Fitting an antibody to a 4Fe-4S binding protein

How does an antibody grip a surface of short helices and cysteine-rich loops, where greasy side chains lie among acidic ones and exposed backbone? It must bury the nonpolar parts without stranding polar groups that would otherwise bond to water. The target here is a 4Fe-4S binding protein from the Terrabacteria group, possibly just one domain of it.

Target: MSASISDACITCGACVWECPNGAIVPGDPRPVVTAGRCTECYGFFGESQCVVVCPANAIDIALEPVEELAHRFSGLYPGRAPQDTWIWRRTAPAEPG

Starting antibody Fv: VH: QVQLVQSGAEVKKPGSSVKVSCKASGGSLSFDVISWVRQAPGQGLEWMGWIIPLKGRTNYAQKFQGRVIITADESSNTAYMELNSLKSEDTAVYYCAKIAFSPYDGDDYVGDFALDIWGQGTMVTVSS VL: DIVLTQTPLSLPVSLGDQASISCRSSQSLLYGNYPALLHWYLQKPGQSPKLLIYKVSNRASGVPDRFSGSGSGTDFTLKISRVEAEDLGVYFCSQTQRRFRTTFGAGTKLELK

All structures and outcomes here are computed, and none is measured in an assay. HC and LC mark the antibody's heavy and light chains, each numbered sequentially, and residues without either mark belong to the target. Each variant is compared with the working design, the best one so far.

If we introduce HC G106N, should we expect the binder to improve? No, no meaningful change is predicted. This CDR-H3 glycine only grazes P26, and asparagine finds no lasting partner. HC Y109 also loses touch with V16, at little apparent cost. The glycine stays.

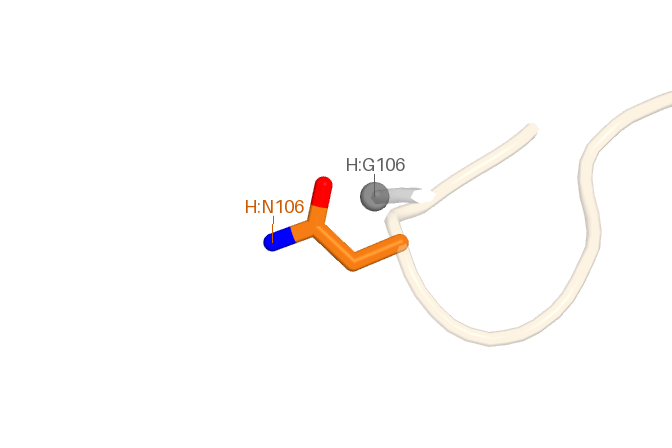
HC G106N, with no target residue near enough to draw; close-ups show the old side chain in gray, the new in orange and target residues in blue. These views use one predicted model apiece and draw its polar contacts as dashes; the description keeps to bonds found in a majority of the models.

What's the verdict on HC F31N? Favourable: predicted binding improves, and the swap enters the working design. Both side chains rest against I10 and A56 from CDR-H1, so the contacts do not explain the gain. A smaller, polar group may simply fit this spot more comfortably.

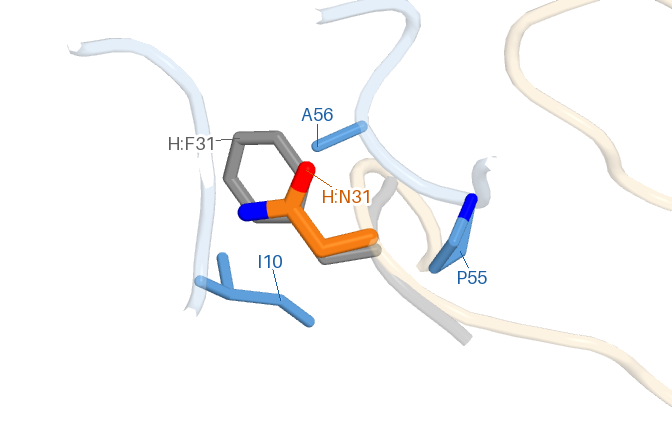
HC F31N beside I10, P55 and A56.

Is binding gained or reduced with LC R98E? Sharply reduced, by prediction, and the swap is dropped. The CDR-L3 arginine hydrogen-bonds to the backbone of W17 and lies against E18, while the variant has no reliable binding pose. Glutamate cannot donate that bond and probably repels E18.

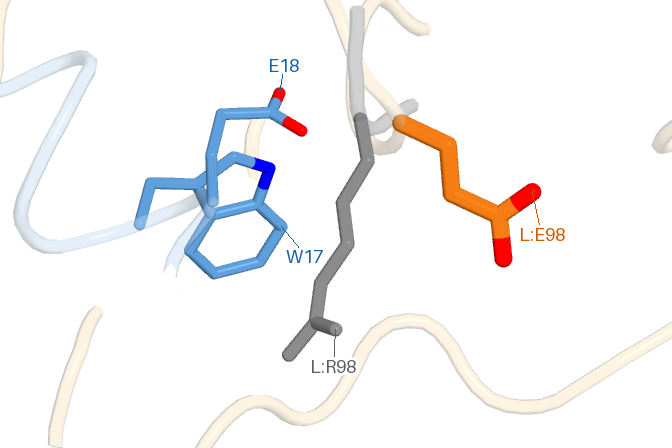
LC R98E laid onto the earlier design's pose, with W17 and E18.

Should we expect HC N31Y + LC L30V to improve the binder? No, expect a decline, so neither is kept. Tyrosine touches I10 and A56 as asparagine does, and neither residue at LC 30 holds a contact. HC K55 loses its hydrogen bond to the V51 backbone. A returning ring at HC 31 may be unwelcome, but the two swaps cannot be separated.

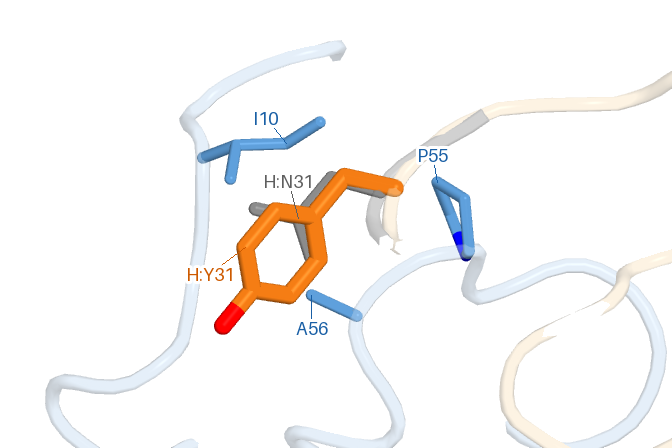
HC N31Y beside I10, P55 and A56.

What's the verdict on LC R99N? Very unfavourable, with far weaker predicted binding and no dependable pose, so arginine stays. This CDR-L3 residue bonds to E18 through its own backbone, which asparagine could also do. The loss therefore suggests a role for the side chain, perhaps for its nonpolar stem.

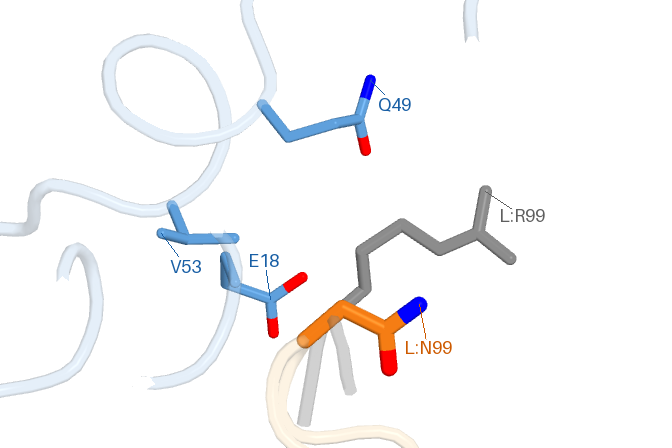
LC R99N laid onto the earlier design's pose, with E18, Q49 and V53.

Is binding gained or reduced with HC K55I? Greatly reduced in the prediction, and the swap is discarded. The CDR-H2 lysine donates a hydrogen bond to the V51 backbone, whereas the isoleucine variant cannot be placed with confidence. A branched hydrocarbon presumably leaves this polar patch without a partner.

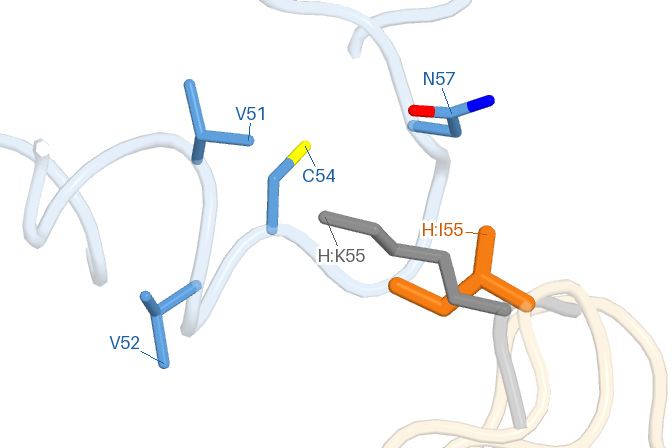
HC K55I laid onto the earlier design's pose, with V51, V52, C54 and N57.

If we introduce LC R99L, should the binder improve? Yes, improvement is expected, and leucine joins the working design. The backbone bond to E18 survives, and the new side chain settles against V52. Set beside the asparagine result, this suggests that the position benefits from aliphatic carbon and does not need a charge.

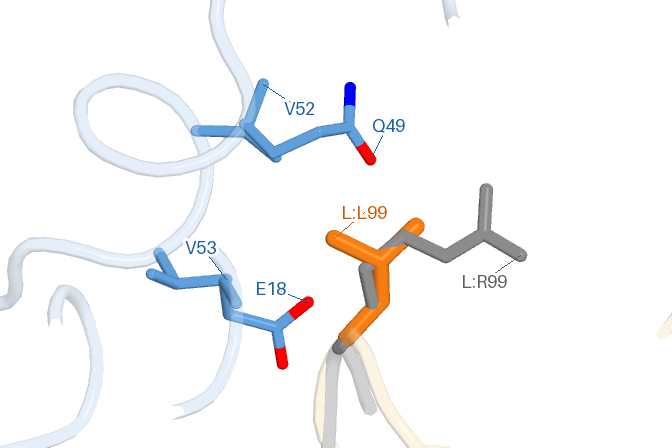
LC R99L among E18, Q49, V52 and V53.

What's the verdict on LC Q97I? Neutral: predicted binding is about unchanged, so glutamine stays. Where glutamine only brushes W17, isoleucine leans on it and bonds to it through its own backbone. LC L99 gains contact with E18, but LC R98 stops nestling against W17 and E18. CDR-L3 seems to trade one set of contacts for another.

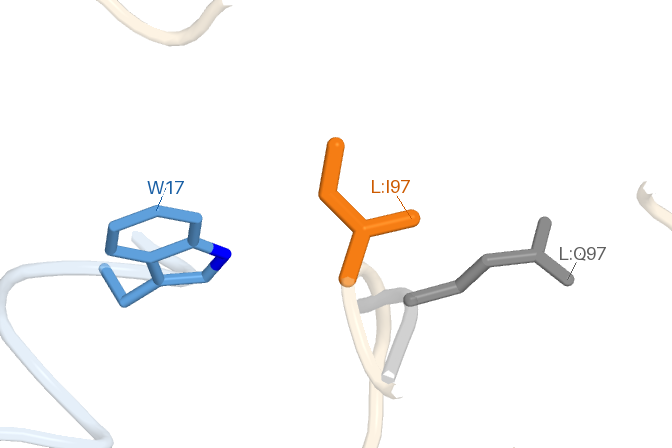
LC Q97I next to W17.

Is binding gained or reduced with LC R98M? Reduced by a large predicted margin, so arginine remains. Methionine loses the bond to the W17 backbone and the contact with its side chain, and hardly reaches E18. New contacts from LC Q97 to W17 and from HC F113 to C12 do not compensate. Since an uncharged residue also fares badly, arginine's charged, hydrogen-donating tip probably matters.

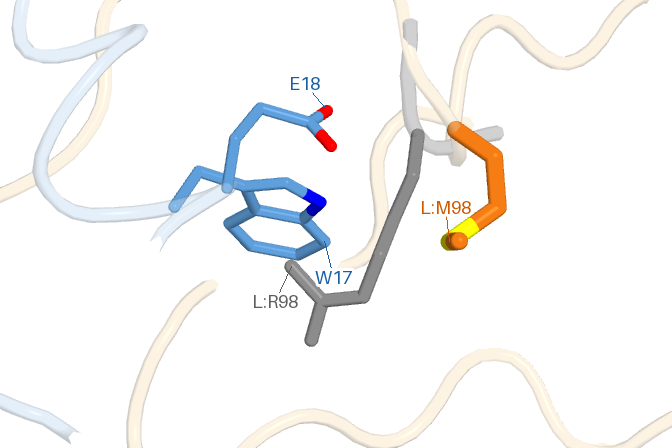
LC R98M with W17 and E18.

Should we expect LC T96S to help? No, expect no meaningful change, and threonine is retained. It just skims W17, and serine, a methyl group smaller, has no stable contact. Further along CDR-L3, LC Q97 gains a backbone bond to W17, and contact with E18 passes from LC R98 to LC L99.

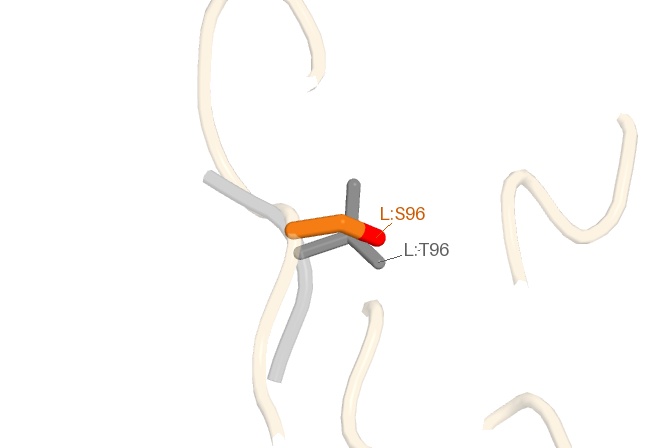
LC T96S, with no target residue near enough to draw.

What's the verdict on HC Y109L? Neutral, with similar predicted binding, so it is not adopted. The CDR-H3 tyrosine lies against V16 and P26, and leucine against W17 and P26. Either hydrophobic side chain appears to cover this patch adequately.

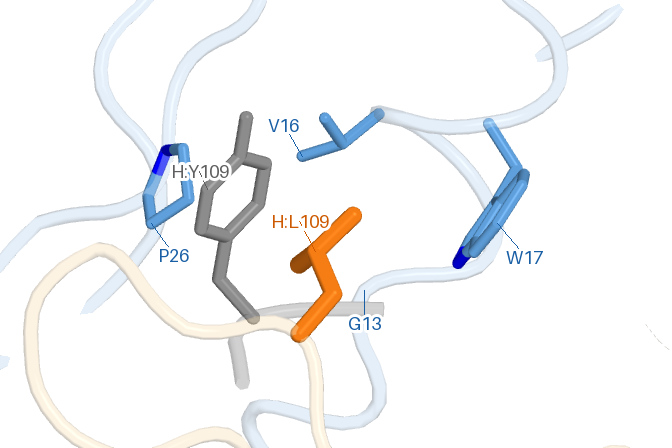
HC Y109L near G13, V16, W17 and P26.

Is binding gained or reduced with HC R57L? Reduced, according to the prediction, and arginine stays. Leucine preserves this CDR-H2 position's contact with V52 but gives up the salt bridge to E47, the likely cause. HC L54 also slips off N57. New bonds from HC K55 and LC R98 to the backbones of V52 and E18, respectively, do not cover the loss.

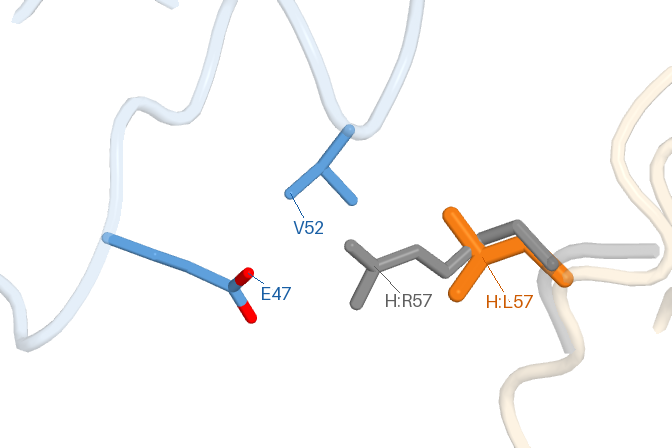
HC R57L with E47 and V52.

If we introduce HC F101L + LC F100Y, should the binder improve? Yes, improvement is expected, and both enter the working design. In CDR-H3, leucine keeps phenylalanine's contacts with C12 and P55 but lets go of I10. In CDR-L3, tyrosine still sits on A14 and V53 and adds a hydrogen bond to the V53 backbone. That bond is a plausible benefit, though neither swap is tested alone.

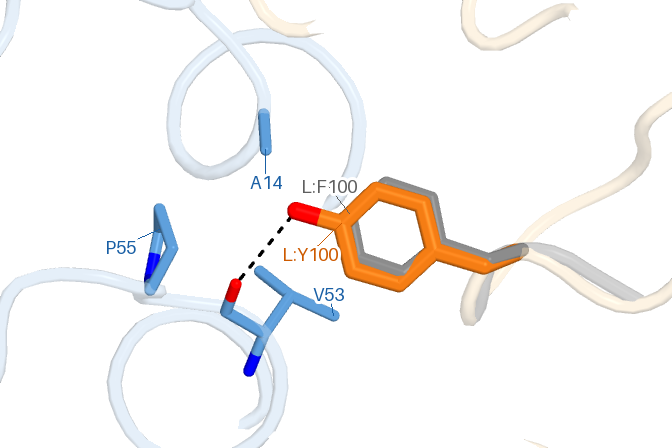
LC F100Y beside A14, V53 and P55.

What's the verdict on LC Y34F? Neutral: predicted binding holds level, and tyrosine stays. Both rings meet W17 from CDR-L1, and phenylalanine also touches V16. The hydroxyl seems dispensable here.

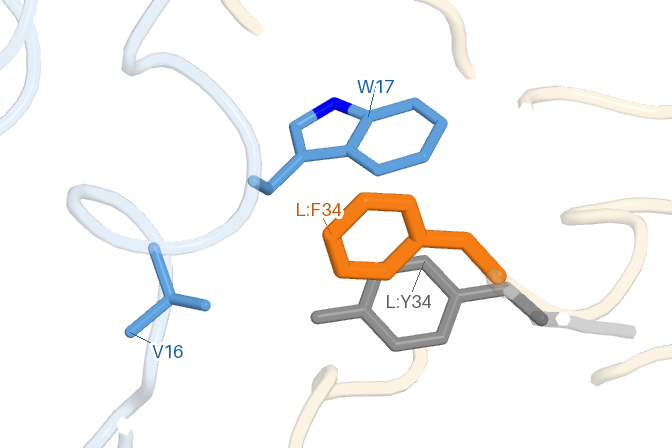
LC Y34F with V16 and W17.

Is binding gained or reduced with HC K55N? Neither; it is predicted to be about the same, so lysine remains. Asparagine gives up the bond to the V51 backbone, but touches N57 and hydrogen-bonds to it. Given the isoleucine result, the position seems to need a polar partner for the target more than a positive charge.

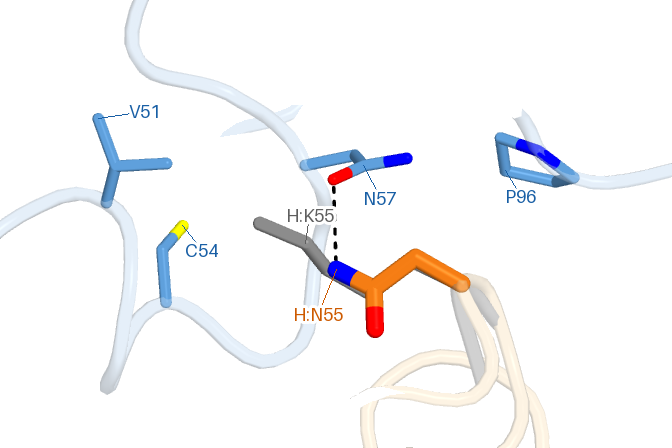
HC K55N near V51, C54, N57 and P96.

Should we expect HC L54Q to improve things? No, little change is expected, and leucine is kept. Glutamine holds this CDR-H2 position's contact with A56 and loses the one with N57, while HC K55 gains a bond to the C54 backbone. These shifts may offset each other.

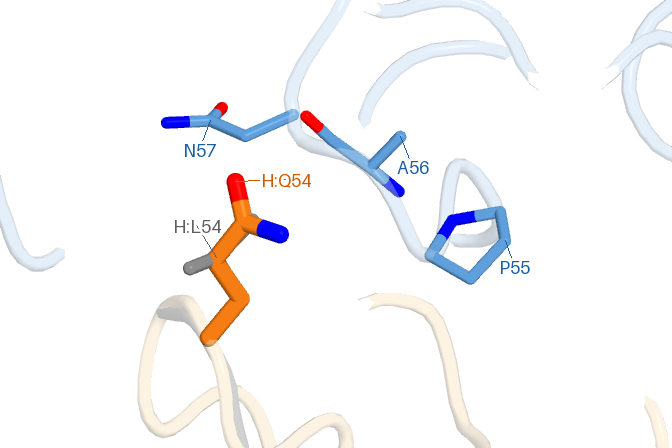
HC L54Q beside P55, A56 and N57.

What's the verdict on HC N31H + LC L99Y? Strongly unfavourable, with much weaker predicted binding, and both are dropped. Histidine still meets I10 and A56. Tyrosine keeps the backbone bond to E18 but loses leucine's contact with V52, and HC L54 parts from N57. Either ring could be too bulky, and the blame cannot be assigned to one.

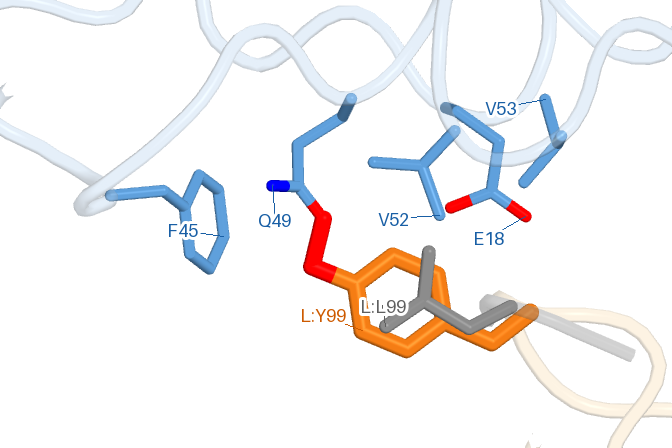
LC L99Y among E18, F45, Q49, V52 and V53.

Which design comes out best? The one carrying HC F31N + HC F101L + LC R99L + LC F100Y. It is predicted to bind far better than the start, with a confidently modelled interface.

Final design: VH: QVQLVQSGAEVKKPGSSVKVSCKASGGSLSNDVISWVRQAPGQGLEWMGWIIPLKGRTNYAQKFQGRVIITADESSNTAYMELNSLKSEDTAVYYCAKIALSPYDGDDYVGDFALDIWGQGTMVTVSS VL: DIVLTQTPLSLPVSLGDQASISCRSSQSLLYGNYPALLHWYLQKPGQSPKLLIYKVSNRASGVPDRFSGSGSGTDFTLKISRVEAEDLGVYFCSQTQRLYRTTFGAGTKLELK

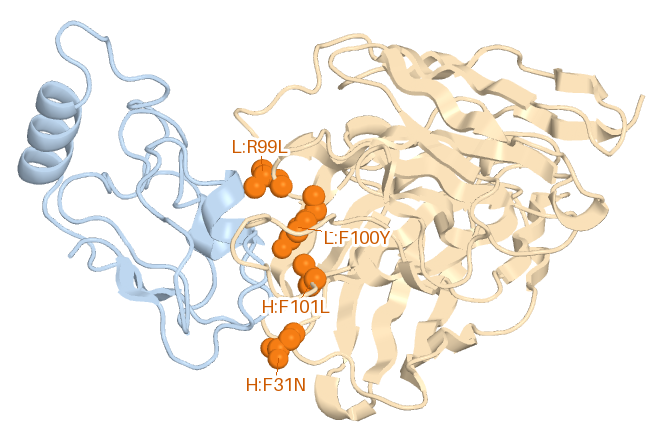
The whole final complex, with the target in pale blue, the binder in pale orange and side chains that differ from the start as orange spheres.

So what does this target want from a binder? The predictions favor well-placed polar groups around a hydrophobic centre. They call for arginine at LC 98, reaching the W17 backbone beside E18, arginine at HC 57 to pair with E47, and a hydrogen-bonding residue such as lysine or asparagine at HC 55. They prefer leucine at LC 99 against V52, asparagine over phenylalanine at HC 31 and, as a pair, leucine at HC 101 with tyrosine at LC 100.

In the model, W17 is surrounded by HC V110, HC F113, LC Y31, LC Y34 and LC L37. HC I52 covers V53 and P55, while HC Y104 and HC G111 bond backbone to backbone with T11 and C12. Of these, only LC 34 is varied, so the importance of the rest is inferred from structure alone.

The swaps tried at HC 54, 106 and 109 and at LC 34, 96 and 97 make little predicted difference. The predictions argue against acid or methionine at LC 98, plain hydrocarbon at HC 55 or 57, and asparagine at LC 99. Rings at HC 31 and LC 99 also deserve caution, though much of that evidence comes from paired swaps.